# A nanobody against a VapC ribonuclease

The target is a VapC toxin family PIN domain ribonuclease from a Spirochaetota bacterium.

Target sequence: MNLKYLLDTNILFEPLKATPSSSVMGQIRKKEGECGICSPVWHEILFGMQRLPSSNRKDIVRDYIERVIEPSMQILPYDNHTANIHACLRAESESIGRPLPFVGSQIAAIALVNDLILVTRNTKDFSIFKDLEVENWFLE

Starting nanobody: EVQLVESGGGLVQAGGSLRLSCAASGSILFARAVGWYRQAPGKQRVVVASINLPGSTKYSNSVKGRFTISRDNAKNTVYLQMNSLKPEDTAVYYCWLRRTRSSYYWGQGTQVTVSS

Backbone model:
Amino acid sequence: MNLKYLLDTNILFEPLKATPSSSVMGQIRKKEGECGICSPVWHEILFGMQRLPSSNRKDIVRDYIERVIEPSMQILPYDNHTANIHACLRAESESIGRPLPFVGSQIAAIALVNDLILVTRNTKDFSIFKDLEVENWFLE
Amino acid sequence: EVQLVESGGGLVQAGGSLRLSCAASGSILFARAVGWYRQAPGKQRVVVASINLPGSTKYSNSVKGRFTISRDNAKNTVYLQMNSLKPEDTAVYYCWLRRTRSSYYWGQGTQVTVSS
Repeated sequence: MNLKYLLDTNILFEPLKATPSSSVMGQIRKKEGECGICSPVWHEILFGMQRLPSSNRKDIVRDYIERVIEPSMQILPYDNHTANIHACLRAESESIGRPLPFVGSQIAAIALVNDLILVTRNTKDFSIFKDLEVENWFLE
Repeated sequence: EVQLVESGGGLVQAGGSLRLSCAASGSILFARAVGWYRQAPGKQRVVVASINLPGSTKYSNSVKGRFTISRDNAKNTVYLQMNSLKPEDTAVYYCWLRRTRSSYYWGQGTQVTVSS
């Protein structure tokens, strides 16, 4: 649809922090409707919730995922087109001695295939991919 | 910075074929889209064909079934195979490349002239 941004896990959970970054919260609000996540990130947030012991915290996280994230975010798949690009990306990063962790490289490939800007705090890890647009919303 | 150089244009009779090439000075492997547009004298530029990163192609209605776009990522080259050429295909053909959402590059163009 009109997606422009692919958000990582840290951005998604910023609203639940004790002292959320005003910069991140402002960007999330400003970019409403233009943000998505990918299935590897969806897996990470569900795993993070499921592994919490029974508690008020777990209930808060579950409600946030079910009532805020899932209804408002398109979840982009890791499919065969992504896999084709992902293989090229990994081969390139390995050839220069800077392999990305597997999950990070999945996210990068999904951003490329879907023509999206990756939003992450960890911009240095992705800097080797000059064709990948990356933003850090923690910075003003 | 990417430079694009078109080649393969020329004069051809109606019904003939030409293959245009576009050589890029850098990798096109992750380019979001590559394509061709053309501009006839006194007219606006119109998109002819494109191919995106996943491999999906688009063609203008006037060239569907006659033109085929392809890319060779190993050679950093984009091709336009033009078959069944018509006089109305006469134009300067420009290769373009969209590296990112906002980053475009284009070449100087190659002339295609189709005589009847």

Both chains are numbered sequentially, without an antibody numbering scheme. All structures and effects described here are computed predictions, not measurements.

The nanobody starts with all three binding loops on the target. L29 and F30 of CDR1 rest on a target helix around C88, while L53 and P54 of CDR2 cover the target's H81, I85 and L112. R32 of CDR1 and residues 98 to 101 of CDR3 meet the target's acidic D115, D131 and E133. Each design is built from, and compared with, the best so far, called the working design. Replacements are always in the binder.

## The CDR1 and CDR3 contacts

Is there any binding penalty from F to Y at position 30 with R to K at position 101? F30 lies against the target's I85, C88, L89, E92 and D131. R101 touches the target's K4, D115 and I117 and makes backbone hydrogen bonds at D115 and E133.

Yes, a large predicted penalty, and no reliable pose emerges. Lysine keeps the charge but lacks arginine's flat, hydrogen-bonding tip. That may matter, although either replacement could be responsible.

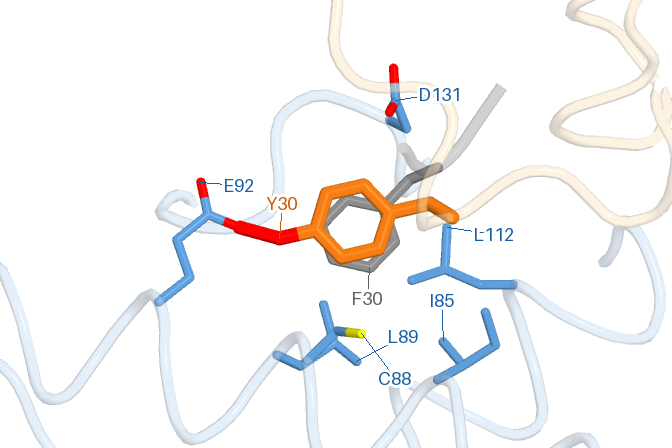
F to Y at position 30 near the target's I85, L89 and E92, with the old side chain gray, the new one orange and target residues blue. Throughout, dashed lines are the polar contacts of just the one model drawn; the text counts only contacts that most of the models share.

What is the best estimate for T to F at position 100 with R to H at position 101: stronger, weaker or unchanged binding? T100 touches the target's E133, and R101 reaches across to K4 and I117.

Much weaker, by this estimate, with no dependable placement. Histidine may be too short to stand in for arginine, and phenylalanine may suit the acidic surroundings poorly.

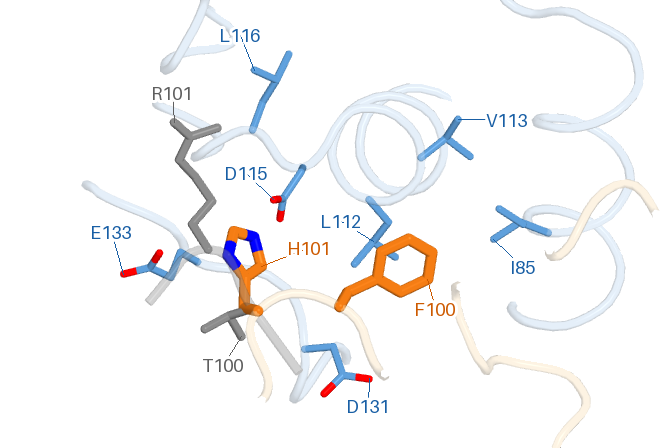
T to F at position 100 and R to H at position 101, with the target's D115, D131 and E133.

How would you describe the impact of L to W at position 29 with R to M at position 32? L29 touches the target's C88. R32 forms a salt bridge with the target's D115 and a hydrogen bond to the D131 backbone.

Strongly negative, most likely, and the pose becomes uncertain. Methionine cannot reproduce arginine's polar bonds, and tryptophan's bulk could add to the trouble.

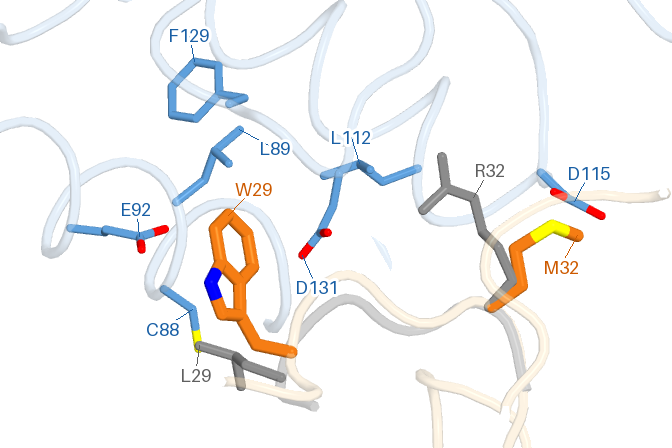
L to W at position 29 and R to M at position 32, overlaid on the earlier pose near the target's C88, D115 and D131.

## CDR2 and the charged contacts

Does binding pay a price for L to I at position 53 with P to R at position 54? L53 sits against the target's I85 and L112, and P54 against H81.

None; the prediction is a bonus, and this becomes the working design. I53 keeps both contacts and adds the target's V113. R54 touches the target's H81 and V113, forms a salt bridge with D79 and hydrogen-bonds to N114. Fuller hydrophobic packing and a side chain long enough to reach polar partners could both contribute.

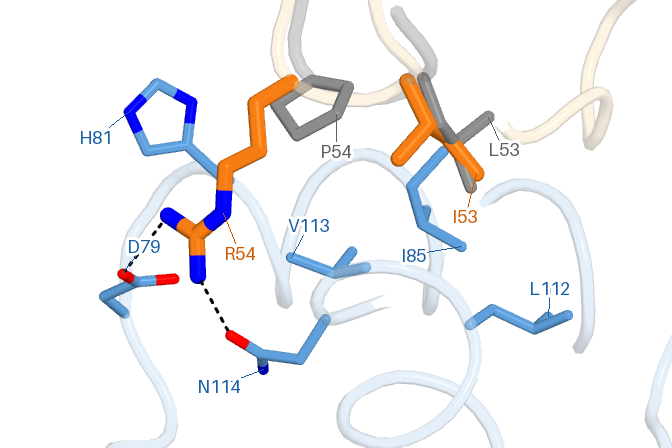
L to I at position 53 and P to R at position 54, with the target's D79, H81, V113 and N114.

Would R to I at position 32 with R to S at position 101 strengthen, weaken or preserve binding? Both arginines now form salt bridges with the target's D115, and R32 also touches L112.

It weakens sharply, by this estimate, leaving no trustworthy pose. Removing two positive partners from one aspartate is a plausible cause.

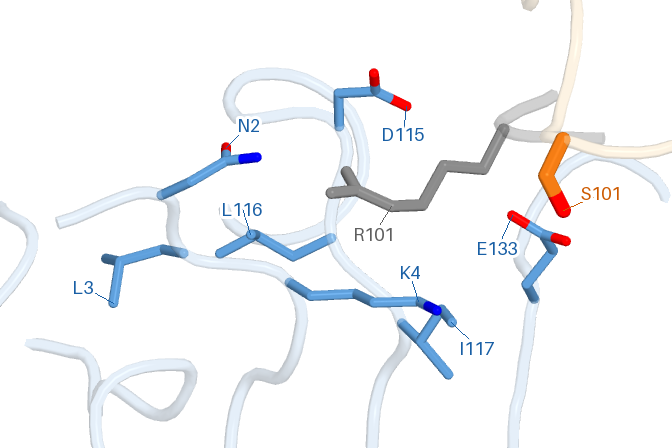
R to S at position 101, overlaid on the earlier pose near the target's K4, D115 and I117.

What impact do R to W at position 54 and R to Y at position 98 have? R54 pairs with the target's D79 and N114, and R98 with D115.

A heavily negative one, most likely, with no convincing placement. Aromatic rings offer packing surface but no positive charge, so neither can sustain its salt bridge.

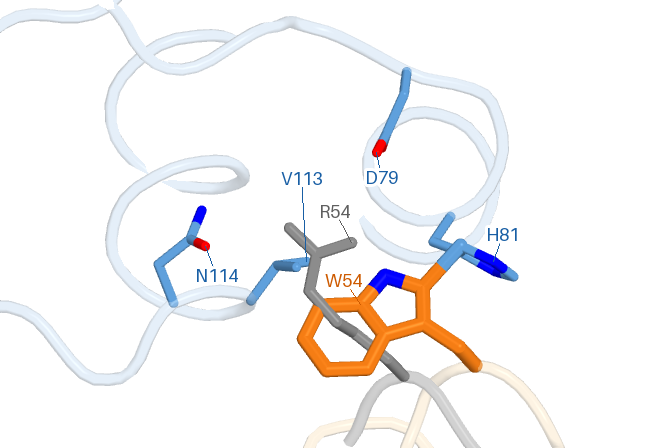
R to W at position 54, with the target's D79, H81, V113 and N114.

Any binding penalty from L to R at position 29 with R to P at position 54? L29 rests on the target's C88, while R54 contacts D79, H81, V113 and N114.

Yes, a penalty is predicted. The binder adopts a different pose, with R29 forming salt bridges to the target's E92 and D131 and P54 only grazing N84. The new charge pairs apparently do not make up for the lost arrangement.

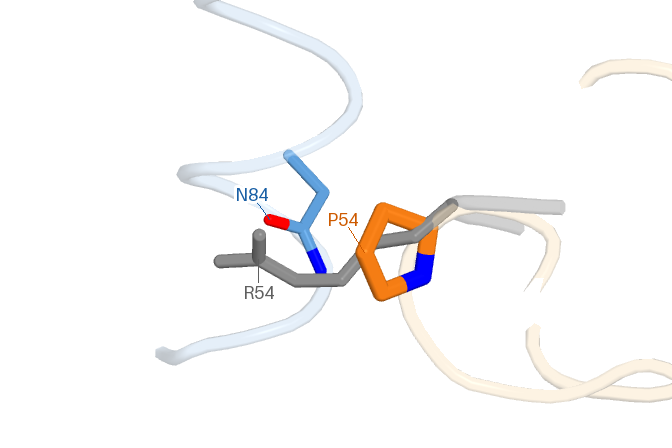
R to P at position 54 near the target's N84, with the old binder overlaid on the new pose.

## CDR3 beside the target's acidic loop

What would you estimate for R to N at position 99 with T to A at position 100? R99 forms a salt bridge with the target's D131, and T100 touches D131 and E133.

Binding weakens greatly, by this estimate, and the pose is unresolved. Asparagine is neutral and alanine offers little surface, so the pair probably loosens the hold on this loop.

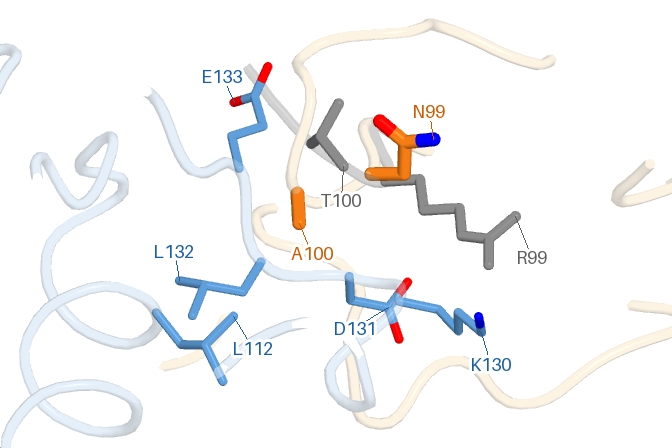
R to N at position 99 and T to A at position 100, overlaid on the earlier pose near the target's D131 and E133.

How would you rate the effect of R to A at position 99 with R to Y at position 101? R99 pairs with the target's D131, and R101 contacts K4, D115, I117 and E133.

Very negative, most likely, with no credible pose. CDR3 gives up two positive charges facing acidic residues, which tyrosine's ring presumably cannot offset.

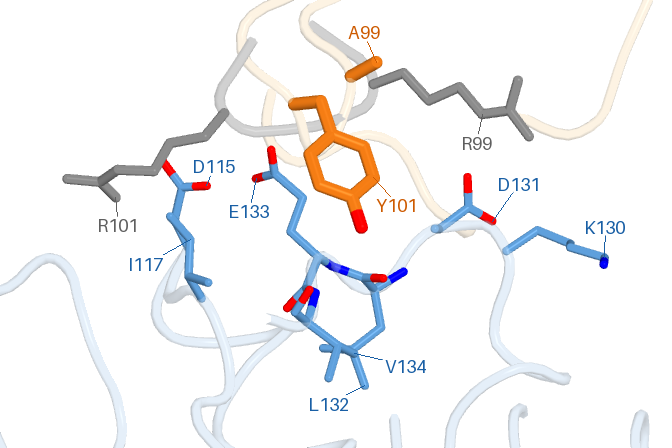
R to A at position 99 and R to Y at position 101, overlaid on the earlier pose near the target's D115, D131 and E133.

## The helical face and its edges

Is there a binding cost to L to M at position 29 with F to Y at position 30? Both old residues touch the target's C88, and F30 also covers I85, L89, E92 and D131.

None; a gain is predicted, and the working design takes both replacements. M29 still touches the target's C88. Y30 keeps the ring's contacts and adds hydrogen bonds to the target's E92 and the L89 backbone. Its hydroxyl is the likelier source of the gain, though it is not tested alone. This also points to K101 as the problem when tyrosine was first tried.

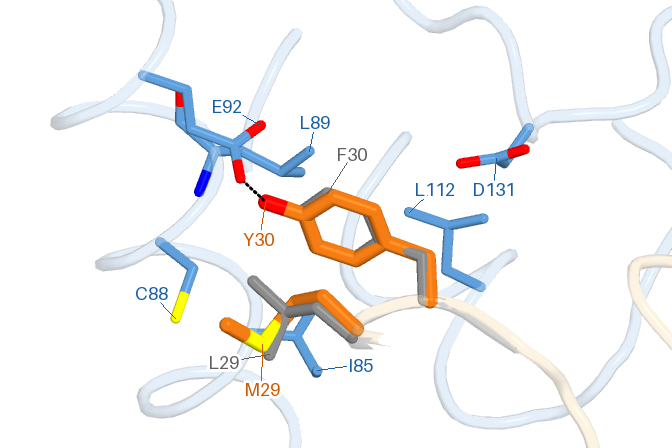
L to M at position 29 and F to Y at position 30, with the target's C88, L89 and E92.

Is binding stronger, weaker or the same after R to M at position 32 with I to A at position 53? R32 touches the target's L112 and bonds to D115 and D131, while I53 covers I85, L112 and V113.

Far weaker, by this estimate, and no pose can be trusted. Methionine removes the charge, and alanine probably leaves the hydrophobic patch underfilled.

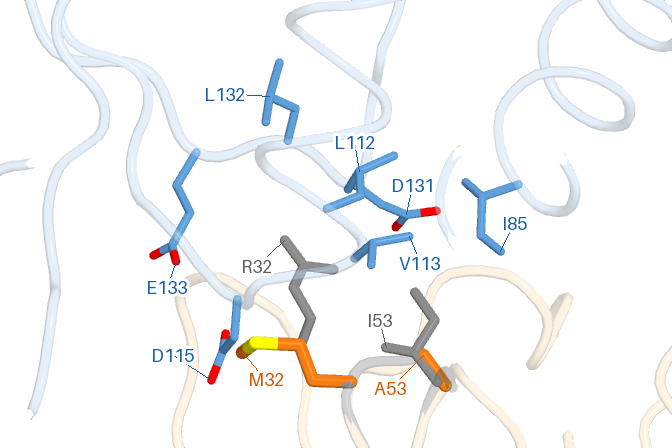
R to M at position 32 and I to A at position 53, overlaid on the earlier pose near the target's I85, L112 and D115.

What is the impact of R to K at position 54 with T to I at position 100? R54 bonds to the target's D79 and N114, and T100 rests on E133.

Markedly negative, most likely, with the placement left uncertain. Lysine may be unable to engage both partners, or isoleucine may fit poorly beside glutamate. Keeping the charge is not enough in this pairing.

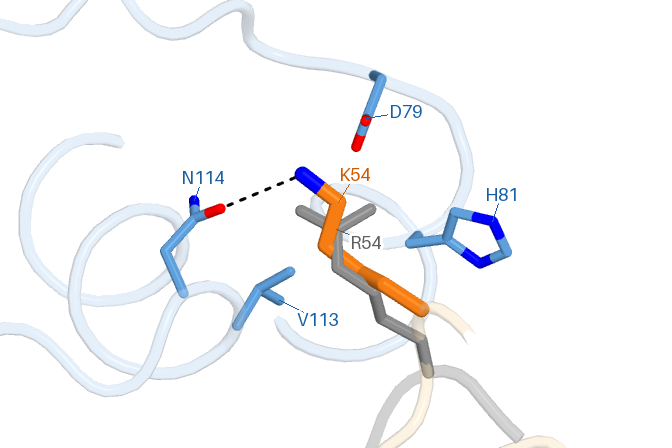
R to K at position 54, with the target's D79, H81, V113 and N114.

Any penalty from M to R at position 29 with S to E at position 103? M29 touches the target's C88, and S103 in CDR3 has no lasting target contact.

None; binding is predicted to improve, and both replacements join the working design. R29 touches the target's C88 and E103 makes no consistent contact, so the contacts do not explain the gain. They do show that R29 can fit here, suggesting that its earlier setback had more to do with losing R54.

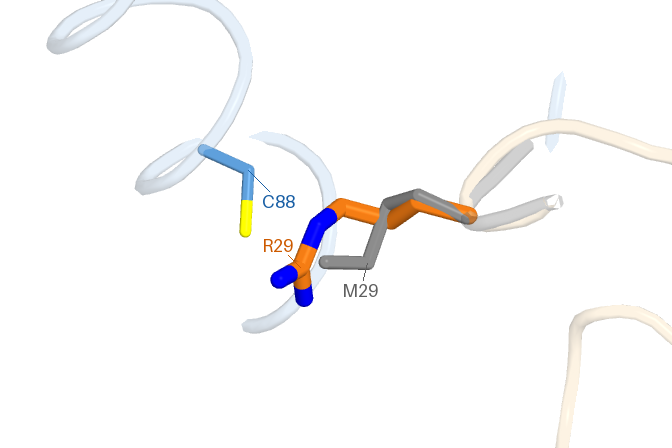
M to R at position 29, beside the target's C88.

## The hydrophobic patch and its rim

What is your best estimate for I to V at position 53 with S to D at position 102? I53 spans the target's I85, L112 and V113, while S102 only brushes E133.

Binding weakens considerably, by this estimate. V53 keeps the target's I85 and V113 but loses L112, and D102 has no stable contact. Valine may be one carbon too small, and aspartate may be repelled by the nearby glutamate.

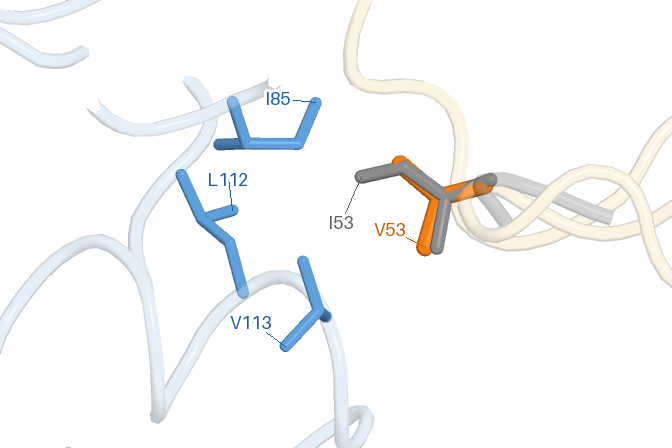
I to V at position 53, with the target's I85, L112 and V113.

How would you describe the effect of R to S at position 29 with Y to R at position 30? R29 touches the target's C88, and Y30 lies along the same helix, hydrogen-bonding to L89 and E92.

Strongly negative, most likely. S29 just skims the target's I85. R30 touches the target's C88 and L89 and forms salt bridges with E92 and D131, but loses I85, while the binder's I53 loses the target's L112. Extra salt bridges seem a poor exchange for this packing.

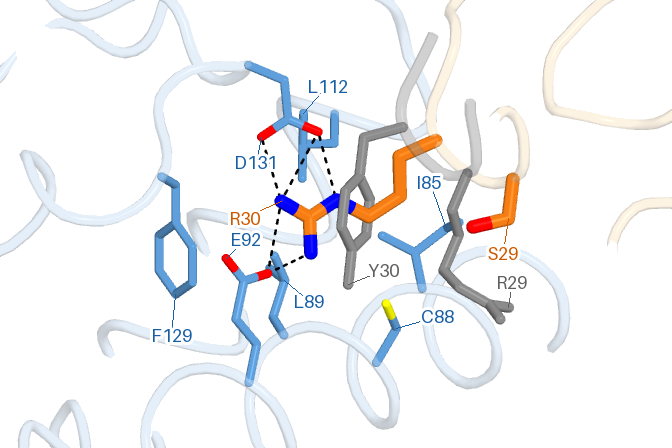
R to S at position 29 and Y to R at position 30, with the target's I85, C88, E92 and D131.

Does binding suffer from Y to F at position 30 with R to Q at position 101? Y30 hydrogen-bonds to the target's L89 and E92. R101 touches the target's K4 and I117 and makes backbone hydrogen bonds at D115 and E133.

Yes, the predicted penalty is large, and no firm pose results. Both the hydroxyl and a positive charge disappear. F30 has supported a pose before, which casts more suspicion on glutamine.

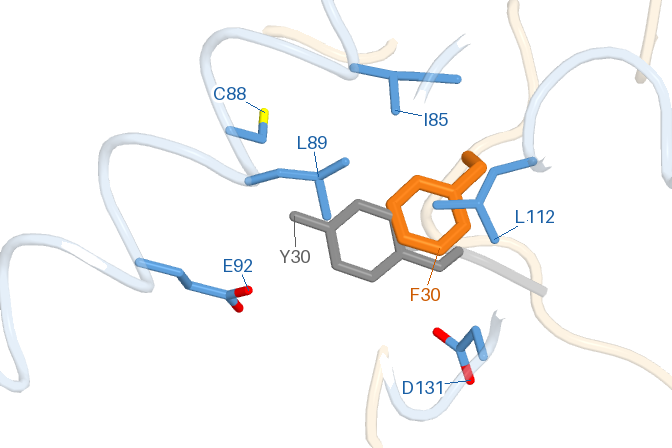
Y to F at position 30, with the target's I85, L89 and E92.

Do Y to F at position 30 and R to P at position 54 strengthen, weaken or preserve binding? Y30 bonds to the target's L89 and E92, and R54 touches H81 and bonds to D79 and N114.

They weaken it greatly, by this estimate, without a reliable pose. Losing polar bonds in two loops is the probable cause. Both residues were present in the starting design, so their effect seems to depend on the surrounding sequence.

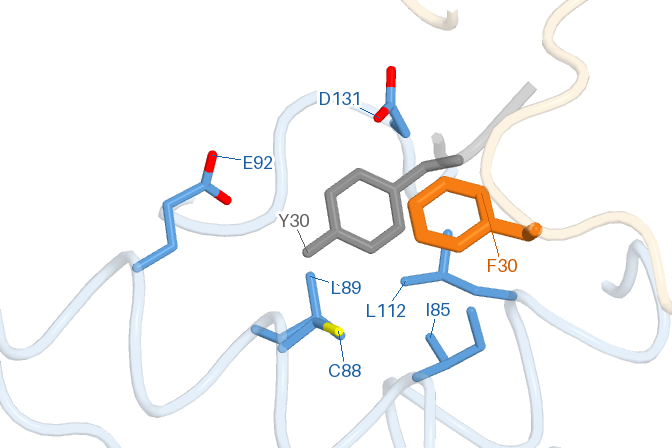
Y to F at position 30, shown with the target's C88, L89, E92 and D131.

## What the target asks of a binder

The best design overall carries R29, Y30, I53, R54 and E103. It is predicted to bind far better than the start, with a confidently modelled interface.

Final sequence: EVQLVESGGGLVQAGGSLRLSCAASGSIRYARAVGWYRQAPGKQRVVVASINIRGSTKYSNSVKGRFTISRDNAKNTVYLQMNSLKPEDTAVYYCWLRRTRSEYYWGQGTQVTVSS

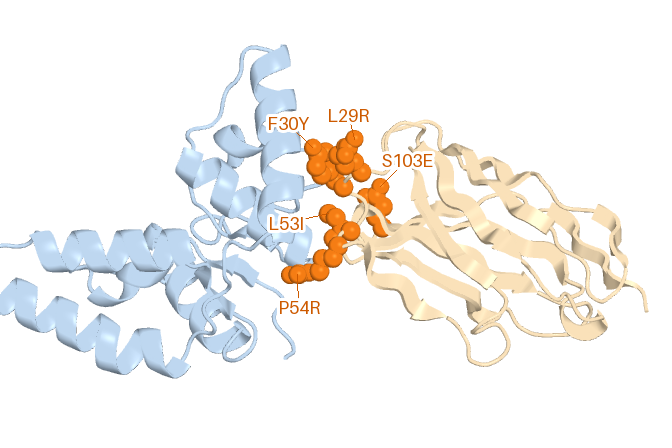
The whole final complex, with the target pale blue, the binder pale orange and side chains that differ from the start as orange spheres.

The predictions favor hydrophobic packing bordered by arginines. Binder position 30 suits tyrosine, whose ring covers the target's I85, C88 and L89 while its hydroxyl reaches E92. Position 53 suits isoleucine, large enough to span the target's I85, L112 and V113. Position 29 is more permissive, accepting leucine, methionine or arginine against the target's C88.

Arginine is favored at binder position 54 for the target's D79 and N114, at 32 and 98 for D115, at 99 for D131 and the K130 backbone, and at 101 for K4, I117 and the D115 backbone. Threonine remains the choice at 100, beside the target's E133.

The predictions discourage replacing those five arginines, even with lysine where it was tried, shrinking position 53, or trading the ring at 30 for a charge. Because every replacement came with a partner, these preferences are inferences from pairs.